Designing an antibody Fv against a 4Fe-4S ferredoxin

The target is a 4Fe-4S ferredoxin from unclassified Limnohabitans: MKLPHIHTPRCTGCGWCVAACPPGVLSLQVVAWRKHAVLHDQQGCTGCSLCERRCPFGVITMVKTPQPVKPQA

The starting Fv, numbered sequentially along each chain, is: VH: QVQLQQSGAELARPGASVKLSCKASGYTFDLAFISWVKQRTGQGLEWIGENRILSGRVYHNEKFRGKATLTADKSSSTAYVQLSSLTSEDSAVYFCARFNQEGFSYYWGQGTLVTVSA VL: DVLMTQTPLSLPVSLGDQASISCRSSQSLLLSKGYTLLEWYLQKPGQSPKLLIYKASNRFSGVPDRFSGSGSGTDFTLKISRVEAEDLGVYYCFQNYGYTSTFGGGTKLEIK

Here is the predicted structure of the unmutated complex.
């Protein structure tokens, strides 16, 4: 299954991908004083690609092998 | 300011191919997408597809599958559409357009006329 | 996937008339948060299309206030309160909702 990868340094936080996500698995979050999109519920993602299609800046790509999610904080 | 400069008019014979270019300036080319639109003389606008430059992903109208191939060259900030197996139905003006950072408008190129005649 | 039906195909008017152009989509164009992915363009002969309205009702910068867009979901209207000569041309609605985008068939605004 392909999951969205957000190129966060280039994301403006415009919210188009959040609005376009039918299962609602994307949100806008502020990290280090920068607002950007986050895939907050990877298991809820259907791989539909609508977030990529909607991103006006082209900073979302659909990737087949998601990164491991267990880094030490 | 954003500008899209399209290549000059093309005259081609049936069965040939042409490759139209759209050179972008005034923004970071790979941080957007380029759309292509067809308009036959006296007819309406048809969306061909769009090229998401960063990923290389193309979204397209199925009507143009096999007819139009969308590519780009990041080093020259240029998007291309190649039209293959030309027929008289491909005679049209072809526009490129870029989605505006404000989220809803396009900057349009001036159009390229393609004429297919025997 | 999304069909856009535009009426009328031709709209003859006198200068100063009010004009109304309708656009209907085969499915809702409404995203969450109230966003509606519908635009209106004007194309004059020999020119590229120019944006008039985005998000169904927002005038693009520099567009006169005699232009107004309305509607949500599937039914949309562009109104021109007092037609001027520079308003003549072909109007298109445009959807950018799903995996593909679609133009309406166009409405030619012309003098009676």
């Amino acid at each position: 299954m392909k999951l969205p990868h957000i190129h966060t340094p280039r994301c403006t936080g415009c919210g188009w991908c959040v609005a376009a996500c039918p299962p609602g698995v994307l949100s806008l979050q502020v990290v280090a004083w920068r607002k950007h999109a986050v895939l907050h519920d990877q298991q809820g993602c259907t791989g539909c690609s609508l977030c990529e299609r909607r991103c006006p800046f082209g900073v979302i790509t659909m990737v087949k092998t998601p990164q491991p999610v267990k880094p030490q904080a | 300011q954003v500008q899209l400069q399209q290549s000059g008019a093309e005259l081609a014979r049936p069965g040939a191919s042409v490759k139209l270019s759209c050179k972008a300036s005034g923004y970071t080319f790979d941080l957007a997408f380029i759309s292509w639109v067809k308009q036959r003389t006296g007819q309406g606008l048809e969306w061909i597809g769009e090229n998401r430059i960063l990923s290389g992903r193309v979204y397209h109208n199925e009507k143009f599958r096999g007819k139009a191939t969308l590519t780009a060259d990041k080093s020259s900030s240029t998007a291309y559409v190649q039209l293959s197996s030309l027929t008289s139905e491909d005679s049209a003006v072809y526009f490129c357009a870029r989605f505006n950072q404000e989220g809803f408008s396009y900057y349009w190129g001036q159009g390229t006329l393609v004429t297919v005649s025997a | 996937d999304v069909l856009m039906t535009q009426t009328p195909l031709s709209l003859p008017v006198s200068l100063g008339d009010q004009a109304s152009i309708s656009c209907r989509s085969s499915q809702s164009l409404l995203l969450s948060k109230g966003y509606t992915l519908l635009e209106w363009y004007l194309q004059k002969p020999g020119q590229s299309p120019k944006l008039l309205i985005y998000k169904a009702s927002n005038r693009f910068s520099g567009v006169p206030d005699r232009f107004s867009g309305s509607g949500s979901g599937t039914d949309f209207t562009l109104k021109i309160s007092r037609v001027e000569a520079e308003d003549l041309g072909v109007y298109y609605c445009f959807q950018n909702y799903g995996y593909t985008s679609t133009f309406g068939g166009g409405t030619k605004l012309e003098i009676k």

All structures and outcomes described here are computed predictions, and none comes from an experiment.

The first candidate combines VH Y59R with VL Y99W, and it ranks far worse than the starting design. VH Tyr59, in CDR-H2, lies against target Glu52 and Arg53 and hydrogen bonds to Glu52 and the Ser49 backbone. VL Tyr99, in CDR-L3, rests on target Cys48 and Leu50 and hydrogen bonds to the Cys48 backbone. Each tyrosine thus combines packing with a polar contact, which the replacements may fail to reproduce. The variant cannot be placed reliably on the target, and neither replacement can be blamed separately.

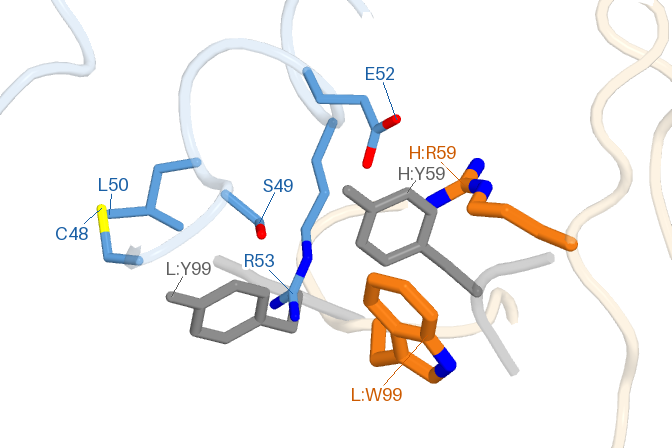
VL Y99W and VH Y59R near target Cys48, Leu50, Glu52 and Arg53, with old side chains in gray, new ones in orange and target residues in blue. Here and below, any dashes link polar atoms that lie close in one sampled model; the discussion ignores those that don't recur across predictions.

VH R52W, made alone, is predicted to be severely damaging. From CDR-H2, VH Arg52 hydrogen bonds to the backbone of target Glu52, Arg53 and Cys55, despite sitting near the positive charges of target Arg53 and Arg54. Tryptophan removes that repulsion but cannot donate hydrogen bonds in several directions as arginine does. No dependable pose emerges, so it is an inference that the backbone bonds outweigh the cost of like charges.

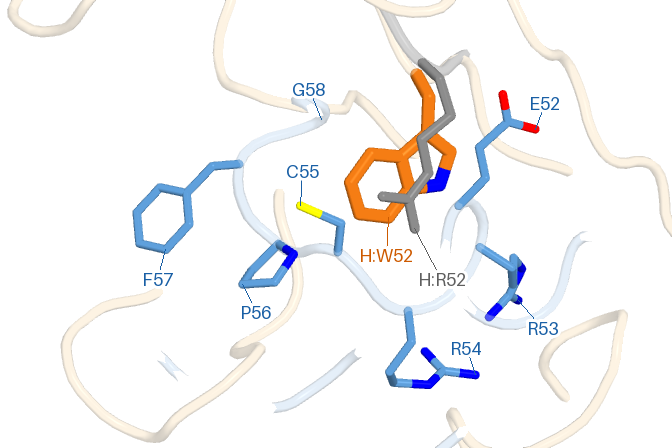
VH R52W laid onto the earlier design's pose, beside target Glu52 through Gly58.

Pairing VH R52Y with VL K55V also ranks far worse. The arginine is again exchanged for an aromatic residue, while CDR-L2 gives up a lysine that lies against target Trp16. The modelled complex is too uncertain to show new contacts. Losing the arginine's backbone bonds would explain both results at VH position 52, though the valine may contribute here.

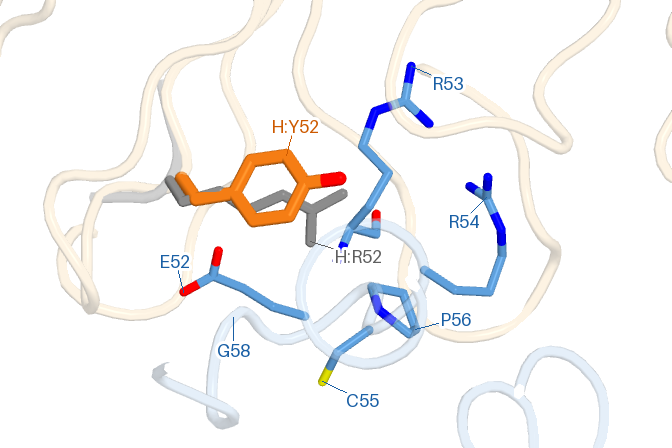
VH R52Y superimposed on the earlier design's pose, near target Glu52, Arg53, Arg54 and Cys55.

VH F104S with VL G98V is predicted to be tolerated, ranking about level with the start. In CDR-H3, serine gives up the phenylalanine's packing on target Trp16 and only grazes Phe57. In CDR-L3, valine meets target Leu50, but the glycine's backbone hydrogen bonds to target Arg53 and Arg54 disappear. Elsewhere, VH Glu102 gains a hydrogen bond to target Trp16 and packing on Phe57. Gains and losses plausibly cancel, and the starting design remains the running best.

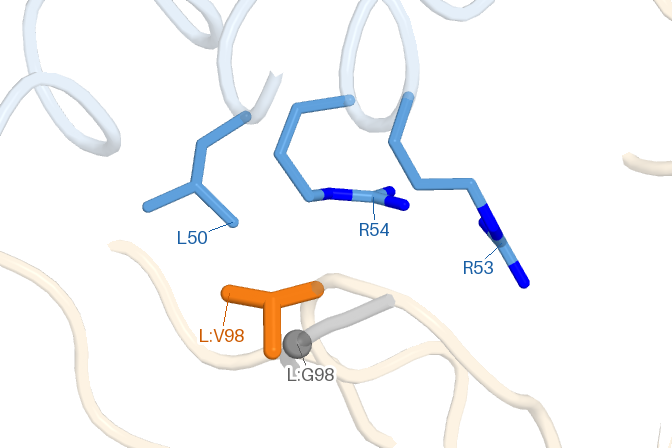
VL G98V with target Leu50, Arg53 and Arg54.

The candidate carrying VH S55Y and VL Y35F ranks better. VH Ser55, in CDR-H2, touches only target Thr61, whereas tyrosine extends across Val59, Ile60 and Thr61. Its neighbor VH Leu54 also gains contact with target Val59. In CDR-L1, phenylalanine keeps the old tyrosine's packing on target Trp16 and Ala19, so the hydroxyl seems dispensable. Wider coverage of a largely nonpolar patch is a likely explanation, although the replacements are not separated. Both enter the running best.

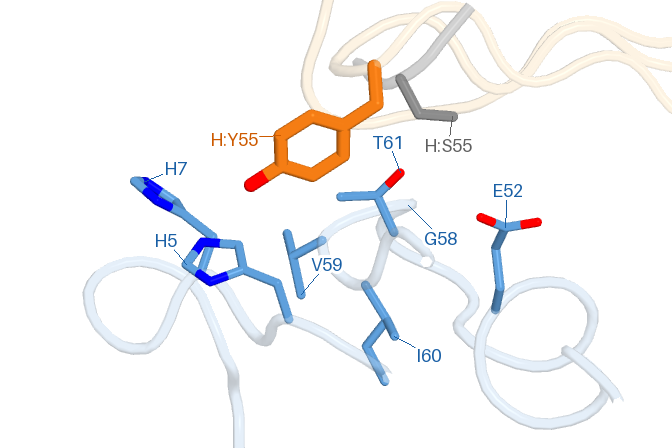
VH S55Y with target His5, His7, Val59, Ile60 and Thr61.

On that background, VH F33V is predicted to be advantageous and is carried forward. VH Phe33, in CDR-H1, presses on target Pro56, while the smaller valine only brushes the target loop from Cys55 to Gly58. New packing appears between VH Leu54 and target Gly58, and between VL Tyr99 and target Ser49. This single replacement improves the ranking while reducing its own contact, perhaps because less bulk lets the surrounding loops settle closer.

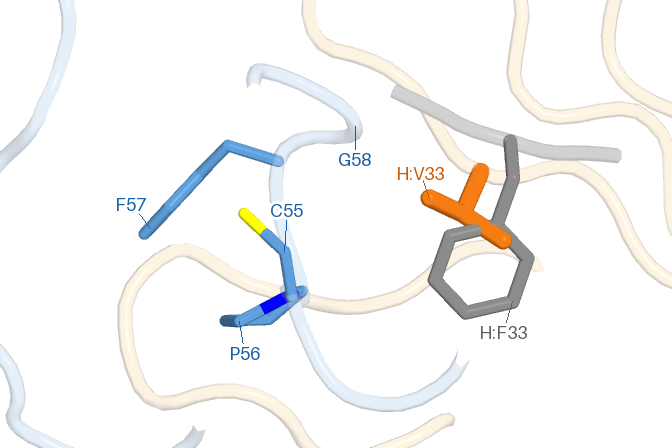
VH F33V beside target Cys55, Pro56, Phe57 and Gly58.

VL L37Y together with VL N96Y leaves the ranking essentially unchanged. VL Tyr37 retains the leucine's packing on target Trp16 and Arg54 and adds a hydrogen bond to the Trp16 backbone. VL Asn96 hydrogen bonds to target Arg53 and, through its own backbone, to Arg54; tyrosine instead lies against both arginines and bonds to the Arg53 backbone. Meanwhile, VL Leu31 loses contact with target Trp16. The larger rings appear to exchange one set of contacts for another of similar worth, and neither is kept.

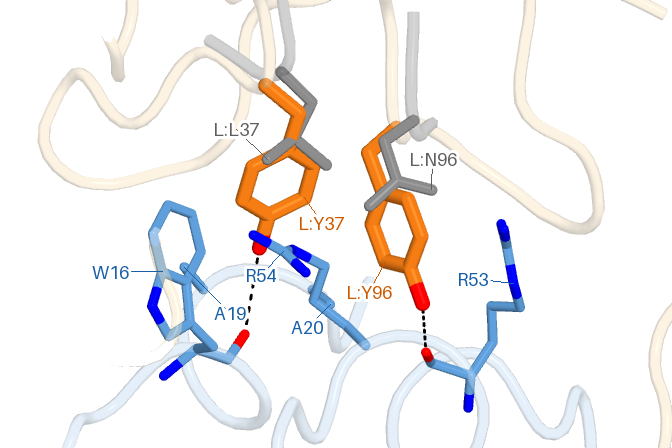
VL L37Y and VL N96Y with target Trp16, Ala19, Arg53 and Arg54.

VL N96S with VL G98Y ranks worse than the running best. Serine makes a backbone hydrogen bond to target Arg53, but lacks the asparagine's side-chain bond to that residue and its backbone bond to Arg54. Tyrosine keeps the glycine's backbone bond to target Arg53 and gains no packing for its ring. A weakened polar network around the target arginines may explain the decline, which new CDR-H3 backbone bonds to target Trp16 and Arg54 do not offset. The pair is dropped.

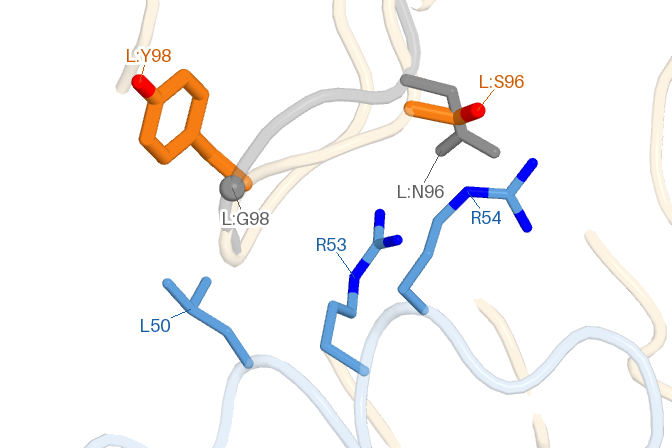
VL N96S and VL G98Y near target Leu50, Arg53 and Arg54.

Combining VH R57K with VH G103E is predicted to be advantageous. In CDR-H2, lysine still lies against target Glu52 but does not form the arginine's salt bridge. In CDR-H3, the glycine's faint contact with target Pro56 becomes a faint contact between glutamate and target Phe57. These contacts do not explain the improvement, though they show that a design can lose a salt bridge and still rank better. Both replacements join the running best.

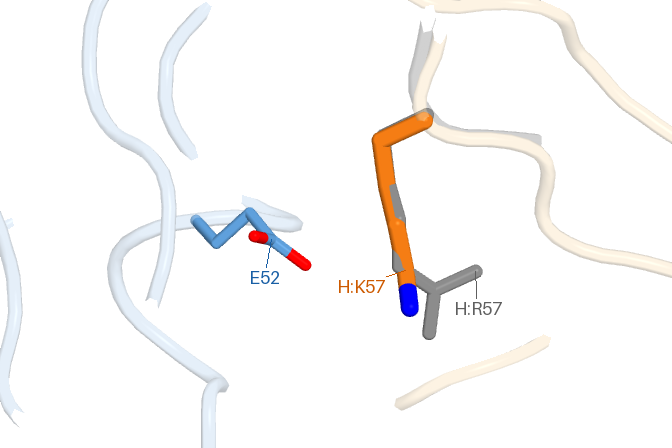
VH R57K beside target Glu52.

VH V33Y plus VH F99Y ranks far worse and is discarded. In the running best, VH Val33 and VH Phe99 each sit at the edge of contact with target Pro56. Both replacements add bulk and a hydroxyl there, and the variant has no trustworthy pose. Crowding against the target loop would agree with the earlier benefit of shrinking VH position 33, but the CDR-H3 tyrosine could also be responsible.

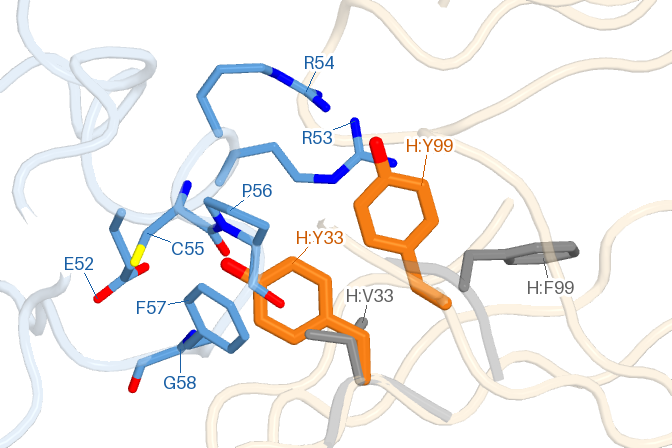
VH V33Y and VH F99Y laid onto the earlier design's pose, beside target Glu52 through Gly58.

VH Y55S with VL T100E is predicted to be strongly damaging, so the running best stands. VH Tyr55 now covers target His7, Val59 and Thr61, and returning to serine leaves only the Thr61 contact. VH Leu54 also loses target Val59, and VH Asp30 loses its salt bridge to target Arg10. In CDR-L3, threonine and glutamate alike scarcely reach target Arg53. The contacts point toward the missing tyrosine, although this pair alone cannot establish the cause.

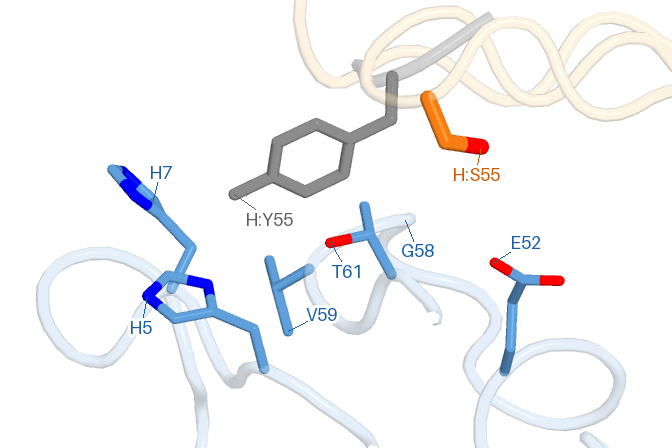
VH Y55S with target His5, His7, Val59 and Thr61.

The candidate with VH F104I and VL Y97H ranks better and becomes the running best. By this stage VH Phe104 has no persistent target contact, and neither does the isoleucine. At VL position 97, both rings merely skim target Arg53 and Arg54. The visible change is at VH Gln101, which gains a hydrogen bond to the target Arg54 backbone and packing on Pro56. The benefit may be indirect, through the shape of CDR-H3, and cannot be assigned to either replacement.

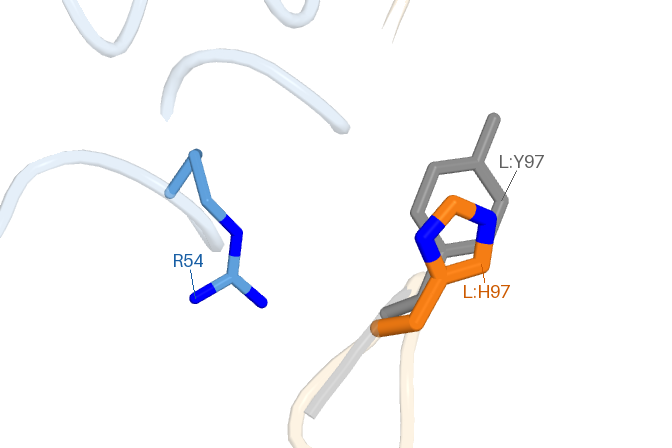
VL Y97H beside target Arg54.

VH L31D with VH Y59R ranks far worse, and neither is retained. In CDR-H1, aspartate preserves the leucine's contact with target Arg10 and adds a salt bridge. Arginine at VH position 59, however, loses the tyrosine's hydrogen bond to target Glu52 and its packing on Glu52 and Arg53, keeping only a marginal contact with the like-charged Arg53. VH Glu50 also stops packing against target Arg53. Both candidates containing VH Y59R fare badly, which implicates that replacement without isolating it.

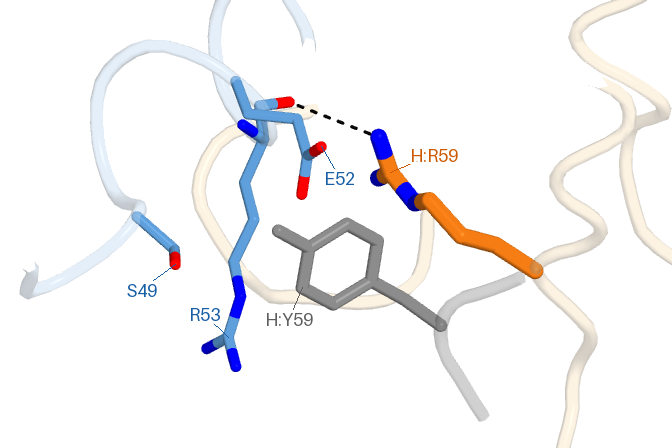
VH Y59R with target Ser49, Glu52 and Arg53.

VL T100E on its own is predicted to be tolerated, with about the same ranking, and is not adopted. Like threonine, glutamate hardly touches target Arg53, so the opposite charge yields no salt bridge. This suggests that VH Y55S drives the large decline when the two are paired, with the caution that the background has since changed.

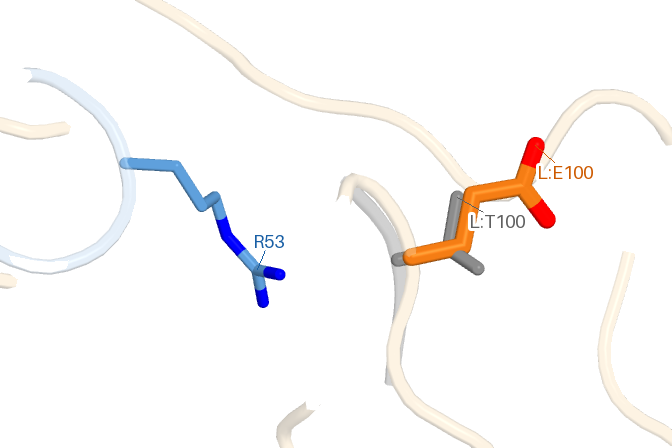
VL T100E beside target Arg53.

VH E50Q with VH Y59D is predicted to be severely damaging. VH Glu50, in CDR-H2, packs against target Arg53 and forms a salt bridge with it, whereas neutral glutamine only grazes it. The short aspartate loses the tyrosine's packing and its hydrogen bond to target Glu52. VH Arg52 also loses its bonds to the backbone of target Glu52 and Arg53. These CDR-H2 residues seem to work as a network, though the share of each replacement is unknown.

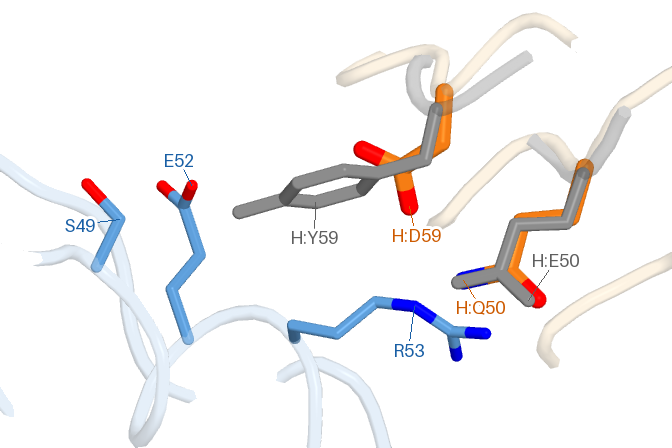
VH Y59D and VH E50Q with target Ser49, Glu52 and Arg53.

The best design overall carries VH F33V, S55Y, R57K, G103E and F104I, together with VL Y35F and Y97H. It ranks far better than the start, and its interface is predicted with confidence.

Its sequence is: VH: QVQLQQSGAELARPGASVKLSCKASGYTFDLAVISWVKQRTGQGLEWIGENRILYGKVYHNEKFRGKATLTADKSSSTAYVQLSSLTSEDSAVYFCARFNQEEISYYWGQGTLVTVSA VL: DVLMTQTPLSLPVSLGDQASISCRSSQSLLLSKGFTLLEWYLQKPGQSPKLLIYKASNRFSGVPDRFSGSGSGTDFTLKISRVEAEDLGVYYCFQNHGYTSTFGGGTKLEIK

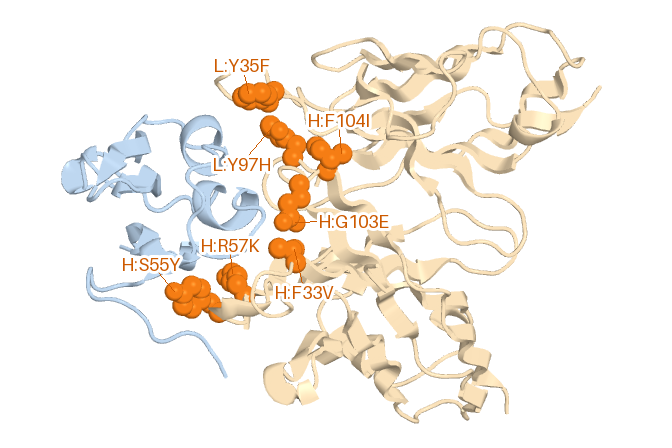
The whole final complex, with the target in pale blue, the binder in pale orange and side chains that differ from the start as orange spheres.

The predictions favor a binder that surrounds target Glu52, Arg53 and Arg54 with well-placed polar groups. On VH, that means an acid at position 50 for the salt bridge, arginine at 52 for the target backbone, and tyrosine at 59 for both packing and hydrogen bonding. Of these, only VH Arg52 is tested by a lone replacement. VL Asn96, Ser101 and the Gly98 backbone complete the network, with VL Tyr99 covering target Cys48 to Leu50.

Around this center, the favored design uses mostly nonpolar packing. VH Leu54 and the aromatic Tyr55 cover the patch formed by target His7, Val59 and Thr61, while VL Leu31, Phe35 and Leu37 gather around target Trp16. VH Asn100 to Glu103 lie along target Trp16, Pro56 and Phe57, and VH Asp30 pairs with target Arg10. Beside the target Pro56 loop, VH position 33 does better with a compact valine than with a ring.

The predictions argue against aromatic residues at VH position 52, charged residues at VH 59, a small residue at VH 55 and extra bulk near target Pro56. They also discourage stripping polar partners from target Arg53. An added salt bridge elsewhere should not be expected to make up for disturbing that central network.